# Fitting an antibody to the helices of a bacterial cobalt transporter

A methionine sits among charged and polar side chains on a helical face of this target, a bacterial cobalt transporter. The binder is an antibody Fv, numbered sequentially along each chain.

Target sequence: MHVTNEDHSHCGCCHDHGHEHEHMHDHEHNEHAHGEQSMDEDTAVLAYMLDHNKHHAQELAVIAKHLREQGKEDAAAQVERGVEDFEKGNMRLSIALSLLK

Starting Fv: VH: EVQLVESGGGLVQPGGSLRLSCAASGFPFKKHYMHWVRQSPGKGLEWVARIYPKYGTTRYADSVKGRFTISADTSKNTAYLQMNSLRAEDTAIYYCSRESKNYPLKLEYWGQGTLVTVSS VL: DIQMTQSPILLSASVGDRVTITCRASQDDDSILAWYQQRTNGSPRLLIYSFSVLASGVPSRFSGSRSGTDFTLTISSLQPEDIADYYCQQASVGYSTFGAGTKVEIK

The predicted pose of the binder on its target:
């Protein structure tokens, strides 16, 4: 069920071999001489969290669809309501992010 | 660069069916919500349906629920609107639109529209 | 559900005038509000999103603001190419609602 995904046959001591990683992108600030402008750290964290929240909301919607196909109507309905709550929260966060631009 | 081209509109009698297509290019199609929005003479704009192509998850306006089905074919980068049990009030120009990846319901890109006329 | 009341329905103004279009929401719902322009025979064009953020490529004479449930689109100096219909949009989870539209014309 888990993918500690490693593409890791590389330098002797190096490893980016996989264990489960945090989904935070705090380590991925690949600025290579391309203008060193960066977002405020709070804005960057907000954008990262919003992107991940949107992804999770869509995965939950798929789960709800599968639960309905299994005839588990009450559980599916609760997951669907949860997705709606996440989408509303994501809308608020996206407005905040656009105002911080 | 981003292009949306609707097709499939035409004249149809009440009770009939019609399928609209929205051919998309210039962006990662399956990772953007696609919307149908219609515009009837004198009534302005009305949102109809949306789909997230990667997962096939959909939403519909109450006025079309049960009669219209939005779908997407990610191999063809095309969204569809199957319209059944058409009524005179469904007469409109139908636009497809792409939602921004980062901002819900920011409809930045629109096609040219395709006219659907429901008349006997 | 949220009802959007857009006013005026028709706005006649001269080139160079400051014009103001208002949408009033029936509830204090923080759903995203956007403004669209549609010229004759054209497709809708996004002008403003998130109440006041100018969309890419939109001239700076356009601006958006909100006060409570009142949302305003302003054109600081009307130009001939601004003759169009204007629509506000409010969105909530699972649906979207547009205002009835405002036709802007030169008098």
């Amino acid at each position: 069920m888990h993918v500690t995904n490693e593409d890791h046959s590389h330098c002797g001591c190096c490893h980016d071999h996989g264990h489960e990683h945090e989904h935070m992108h705090d380590h991925e600030h690949n600025e290579h001489a391309h203008g060193e402008q960066s977002m405020d750290e709070d804005t960057a964290v907000l954008a990262y969290m919003l992107d991940h929240n949107k992804h999770h909301a869509q995965e939950l919607a798929v789960i709800a669809k599968h639960l309905r196909e299994q005839g588990k109507e009450d559980a599916a309905a609760q997951v669907e309501r949860g997705v709606e709550d996440f989408e509303k929260g994501n809308m608020r966060l996206s407005i905040a992010l656009s105002l911080l631009k | 660069e981003v292009q949306l081209v609707e097709s499939g509109g035409g004249l149809v009698q009440p009770g009939g069916s019609l399928r609209l297509s929205c051919a998309a290019s210039g962006f990662p199609f399956k990772k953007h919500y696609m919307h149908w929005v219609r515009q009837s003479p004198g009534k302005g704009l009305e949102w109809v349906a949306r789909i997230y192509p990667k997962y096939g998850t959909t939403r519909y306006a109450d006025s079309v629920k049960g009669r219209f089905t939005i779908s997407a074919d990610t191999s063809k980068n095309t969204a569809y609107l199957q319209m059944n049990s058409l009524r005179a009030e469904d007469t409109a120009i139908y636009y497809c639109s792409r939602e921004s990846k980062n901002y819900p319901l920011k409809l930045e890109y629109w096609g040219q529209g395709t006219l659907v006329t429901v008349s006997s | 559900d949220i009802q959007m009341t857009q006013s005026p329905i028709l706005l006649s103004a001269s080139v160079g005038d400051r014009v103001t279009i208002t949408c009033r929401a029936s509830q204090d719902d923080d759903s995203i509000l956007a403004w669209y322009q549609q010229r004759t025979n054209g497709s809708p064009r996004l002008l403003i999103y998130s109440f006041s953020v100018l969309a890419s490529g939109v001239p700076s004479r356009f601006s958006g603001s909100r006060s409570g449930t009142d949302f305003t689109l302003t054109i600081s100096s009307l130009q001939p190419e601004d003759i169009a219909d204007y629509y506000c949009q409010q969105a909530s989870v699972g649906y979207s609602t547009f205002g009835a539209g405002t036709k802007v014309e030169i008098k």

Structures and outcomes here all come from a prediction model's assessment of the interface, with nothing measured in a lab. Each candidate is built from, and compared with, the best design so far, called the baseline.

## The loops of both chains

Candidate 1 combines heavy-chain p.Arg50Gln and p.Pro104Ser with light-chain p.Ser50Leu. The starting Fv has no reliable placement, so its contacts are unknown. The result is a predicted loss. The placement remains uncertain, leaving no contacts to explain it.

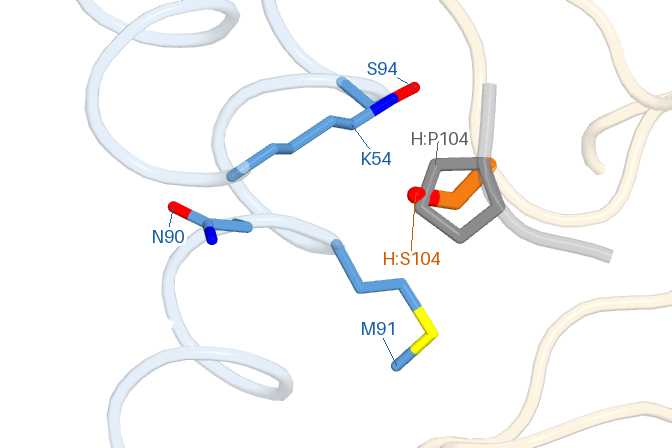
Heavy-chain p.Pro104Ser with target Lys54, Met91 and Ser94, showing the old side chain in gray, the new in orange and the target's residues in blue. Only one of the repeated predictions is pictured each time, with dashes for its possible hydrogen bonds; only those that persist from model to model count as bonds in the text.

Candidate 2 makes light-chain p.Ser31Leu, p.Ile32Val and p.Gly94Leu, again at positions without known contacts. A predicted gain makes it the baseline. The Fv now docks confidently: its Val32 rests against target Met91 and Ile95, Leu31 grazes both, and Leu94 meets target Glu84. Covering the nonpolar methionine and isoleucine plausibly helps, though no single edit can take the credit.

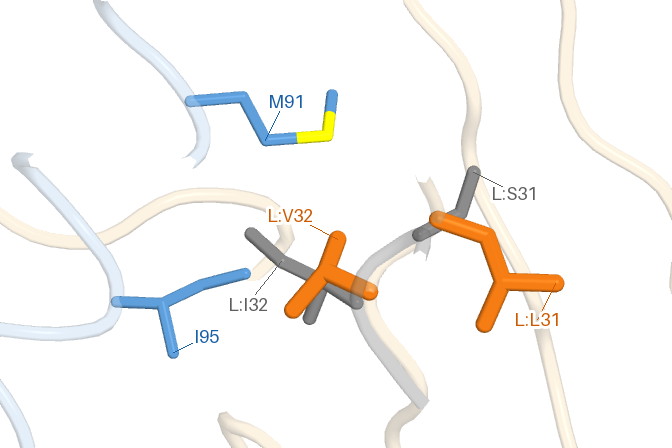
Light-chain p.Ile32Val and p.Ser31Leu by target Met91 and Ile95, with the old binder overlaid on the new pose.

## The heavy chain across the helices

Candidate 3 is heavy-chain p.Asn102Phe, replacing a CDR-H3 residue that brushes target Lys54 and Ser94. The prediction is essentially unchanged, so the baseline stays. The ring reaches target His32, Asp51 and Leu97, with backbone hydrogen bonds to Lys54 and Ser94, but the extra contact brings no evident benefit.

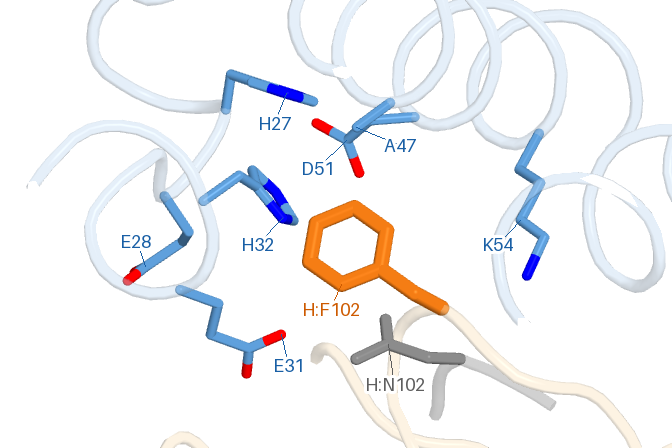
Heavy-chain p.Asn102Phe near target His32, Asp51 and Lys54.

Candidate 4 carries heavy-chain p.Tyr33Arg and p.Tyr52Ser plus light-chain p.Ala91Val. The first tyrosine hydrogen-bonds to target Gln58, the second lies against it, and the alanine skims target Met91. A large predicted loss follows, and confident docking disappears. Stripping the aromatic rings from around Gln58 is a likely cause, although the valine may contribute.

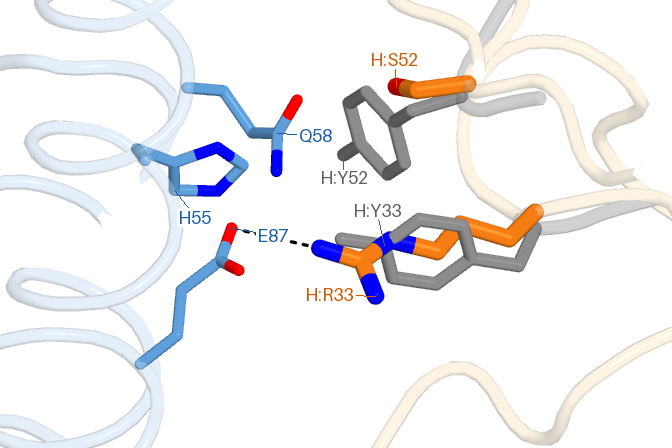
Heavy-chain p.Tyr33Arg and p.Tyr52Ser with target His55, Gln58 and Glu87.

Candidate 5, heavy-chain p.Tyr103His, changes a ring lying on target Leu97, Ser98 and Lys101. It comes out level and is set aside. In a shifted pose, histidine keeps Leu97 and Ser98 and hydrogen-bonds to the latter, perhaps offsetting the lost Lys101 packing.

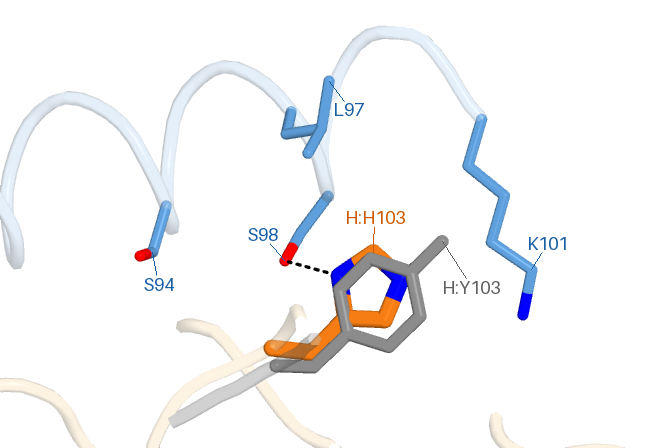
Heavy-chain p.Tyr103His beside target Leu97, Ser98 and Lys101.

Candidate 6 is heavy-chain p.Pro104Leu, where proline sits against target Ser94. This gives a predicted gain and is kept. The pose shifts, leucine covers target Met91 and Ser94, and heavy-chain Arg50 forms a salt bridge with target Glu87. Heavy-chain Leu104 and Asn102 both gain backbone hydrogen bonds to Ser94, while light-chain Val32 leaves Met91. Leucine offers nonpolar reach and a backbone NH that proline lacks, and either could explain the gain.

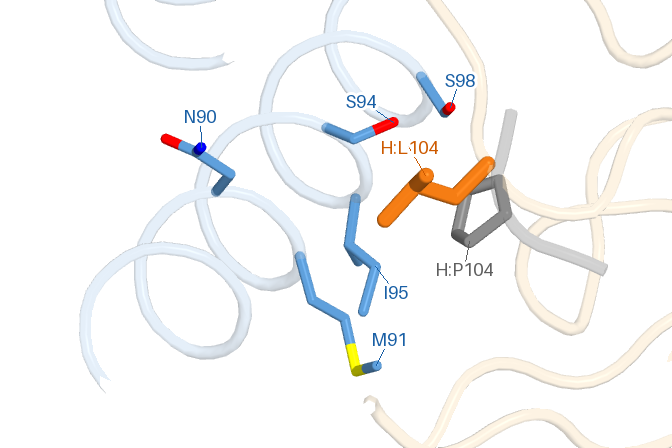
Heavy-chain p.Pro104Leu among target Asn90, Met91, Ser94 and Ile95.

## The acidic flanks

Candidate 7 brings heavy-chain p.Tyr52His and p.Lys101His with light-chain p.Ser92Gly. The tyrosine touches target Gln58, the lysine pairs with target Asp51, and the serine grazes target Met91. There is no clear predicted change, and the baseline holds. Heavy-chain His52 still meets Gln58, while His101 hydrogen-bonds to Asp51 and retains a backbone bond to target Lys54, suggesting the salt bridge is replaceable.

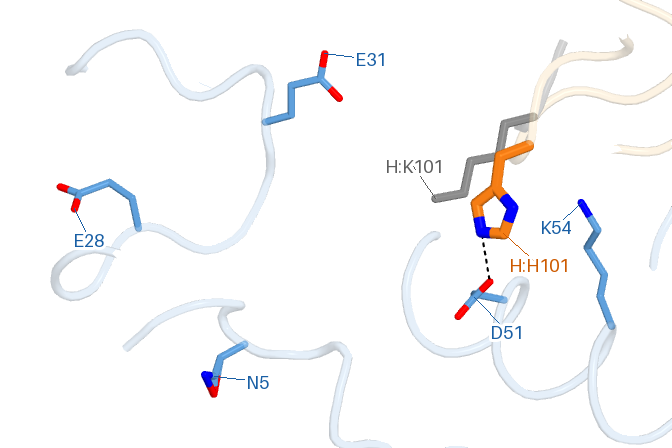
Heavy-chain p.Lys101His with target Asp51 and Lys54.

Candidate 8, light-chain p.Leu94Phe, enlarges a side chain resting on target Glu84. Neither gain nor loss is predicted, so leucine stays. The ring meets the same glutamate, apparently finding little use for its extra bulk.

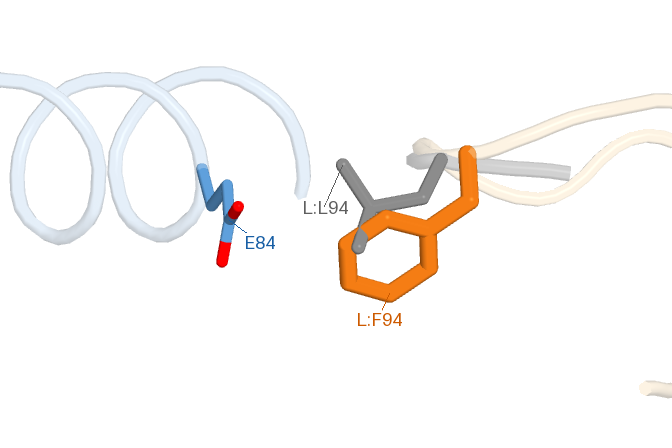
Light-chain p.Leu94Phe next to target Glu84.

Candidate 9 combines heavy-chain p.Thr57Ile and p.Asn102Tyr with light-chain p.Leu94Asn. On the target, the threonine hydrogen-bonds to Gln58 and touches Ala61, the asparagine contacts Ser94 and Leu97, and the leucine meets Glu84. The prediction stays flat, and nothing is kept. Isoleucine extends to target Val62 and tyrosine to target Ala47 and Asp51. That packing may be offset by losing the threonine's hydrogen bond, the heavy-chain Arg50 salt bridge and most of the Glu84 contact.

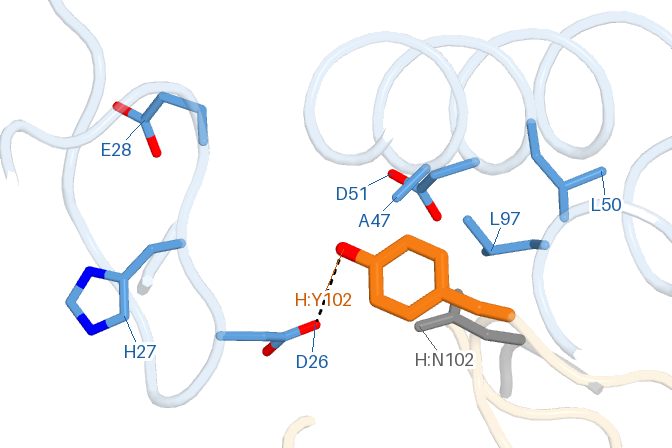
Heavy-chain p.Asn102Tyr near target Ala47, Asp51 and Leu97.

## CDR-H2 and CDR-L1

Candidate 10 makes heavy-chain p.Tyr55Asn and p.Tyr103His with light-chain p.Leu31Phe. Heavy-chain Tyr55 hydrogen-bonds to target His55 and spans Gln58, Glu59 and Val62. The other tyrosine covers target Leu97, Ser98 and Lys101, and the leucine brushes target Met91 and Ile95. Together the edits produce a predicted loss. Asparagine bonds to the Gln58 backbone but gives up His55 and Glu59, and phenylalanine misses Ile95. Since the histidine edit was neutral earlier, these two are the likelier causes.

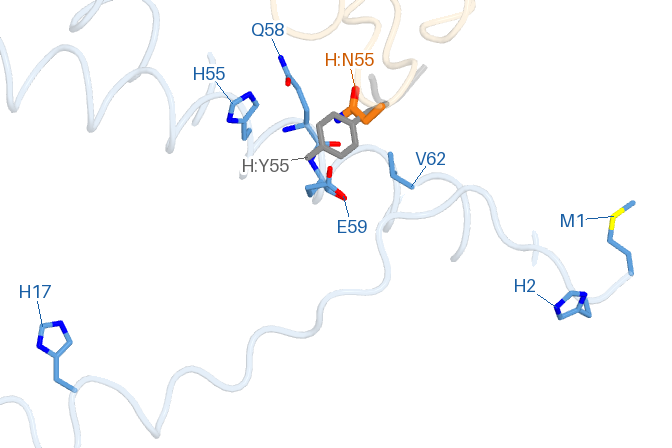
Heavy-chain p.Tyr55Asn with target His55, Gln58, Glu59 and Val62.

Candidate 11, light-chain p.Leu31Ser, restores the starting residue where leucine lightly touches target Met91 and Ile95. The reversal is a predicted loss, so leucine remains. Serine grazes the same pair, so the contacts don't explain the result, though a nonpolar side chain may suit these neighbors better.

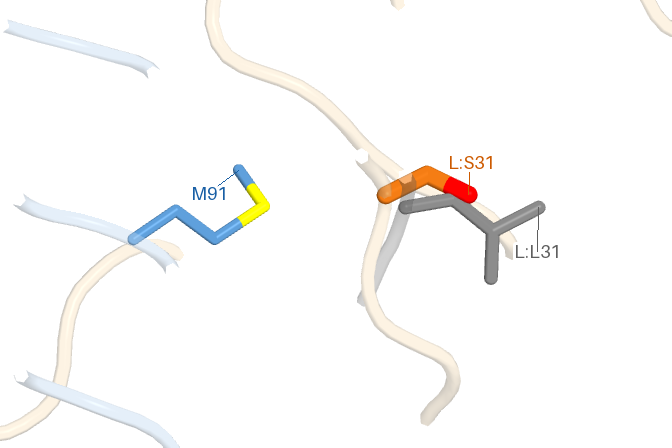
Light-chain p.Leu31Ser beside target Met91.

## Around target His55, Leu97 and Lys101

Candidate 12 joins heavy-chain p.Lys54Glu and p.Asn102Phe to light-chain p.Tyr95Thr. The lysine lies against target His55, the asparagine contacts target Ser94 and Leu97, and the tyrosine has no consistent partner. All three edits enter the baseline on a predicted gain. The pose moves, with phenylalanine against target His29, Ala47 and Leu97 and glutamate just reaching target Asp16 and His55. Phenylalanine alone was neutral earlier, so the benefit may depend on its companions or the newer baseline.

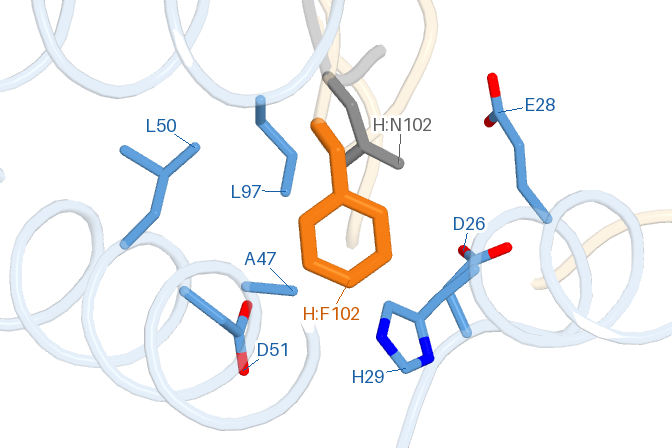
Heavy-chain p.Asn102Phe among target His29, Ala47 and Leu97.

Candidate 13 has heavy-chain p.Ser100Ala and p.Tyr103Lys plus light-chain p.Tyr49Phe. The serine skims target Lys54, and the heavy-chain tyrosine covers target His32, Leu97, Ser98 and Lys101. The light-chain tyrosine, a framework residue, touches Ser98 and hydrogen-bonds to that same Lys101. The model predicts a loss. In the shifted pose, both tyrosine replacements lose target Lys101, and heavy-chain Phe102 leaves Leu97. Removing a hydroxyl partner while adding positive charge near a lysine is plausibly unfavorable, but the edits aren't separated.

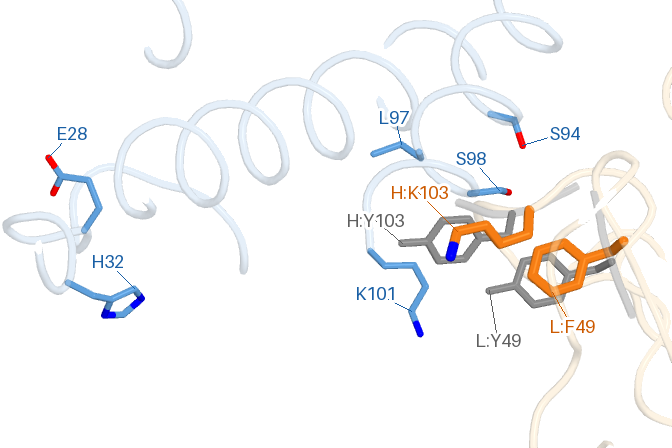
Heavy-chain p.Tyr103Lys and light-chain p.Tyr49Phe with target Leu97, Ser98 and Lys101.

Candidate 14 is heavy-chain p.Tyr55Leu, at a ring now resting on target His55, Gln58, Glu59 and Val62. It yields a predicted gain and becomes the baseline. Leucine keeps all but Val62. As the pose adjusts, heavy-chain Tyr52 gains packing and a hydrogen bond with target His55, and heavy-chain Tyr33 reaches target Lys54. A smaller, nonpolar side chain may let those neighbors settle closer.

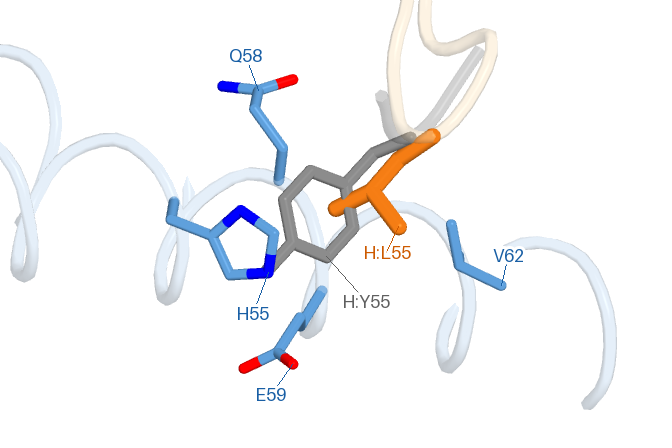
Heavy-chain p.Tyr55Leu by target His55, Gln58, Glu59 and Val62, with the old binder overlaid on the new pose.

Candidate 15 combines heavy-chain p.Lys106Ser with light-chain p.Ser52Thr and p.Val53Asn. The lysine sits near the like charge of target Lys101, the serine has no stable contact, and the valine touches target Ser98. The outcome is a predicted gain, and the edits are kept. Asparagine adds a hydrogen bond to the Ser98 backbone, while the other new residues make no lasting contact. The pose shifts, moving heavy-chain Leu104 from target Met91 to Lys54 and costing light-chain Ser50 its bond to Ser98. Relieved repulsion and the new hydrogen bond are both plausible reasons.

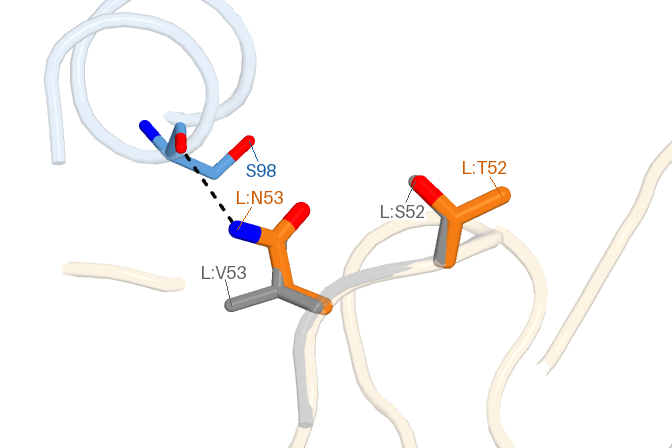
Light-chain p.Val53Asn and p.Ser52Thr near target Ser98.

## The whole interface

Candidate 15 is the overall best, with a confidently modelled interface and a large predicted gain over the start.

Final Fv: VH: EVQLVESGGGLVQPGGSLRLSCAASGFPFKKHYMHWVRQSPGKGLEWVARIYPELGTTRYADSVKGRFTISADTSKNTAYLQMNSLRAEDTAIYYCSRESKFYLLSLEYWGQGTLVTVSS VL: DIQMTQSPILLSASVGDRVTITCRASQDDDLVLAWYQQRTNGSPRLLIYSFTNLASGVPSRFSGSRSGTDFTLTISSLQPEDIADYYCQQASVLTSTFGAGTKVEIK

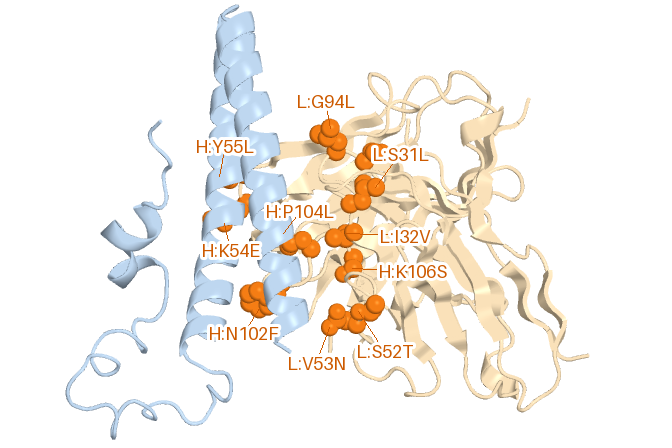
The final complex, with the target in pale blue, the binder in pale orange and side chains changed from the start as orange spheres.

The predictions favor nonpolar cover for target Met91 and Ile95, supplied by light-chain Val32 and Phe51 and heavy-chain Leu105, with leucine preferred over serine at light-chain 31. Heavy-chain Phe102 and Leu104 add packing and backbone hydrogen bonds to target Ser94. Around target His55 and Gln58, the favored arrangement is heavy-chain Tyr33 and an aromatic ring at 52, beside leucine at 55.

At the edges, the best model pairs heavy-chain Arg50 and Arg59 with target Glu87, and light-chain Asp30 with target Lys88 and Arg92. Light-chain Tyr49 and Asn53 supply hydrogen bonds to target Lys101 and Ser98, respectively.

On the evidence of grouped edits, the predictions argue against removing both rings around target Gln58, or putting positive charge near target Lys101. Extra bulk alone at light-chain 94 or heavy-chain 102 brings no predicted gain.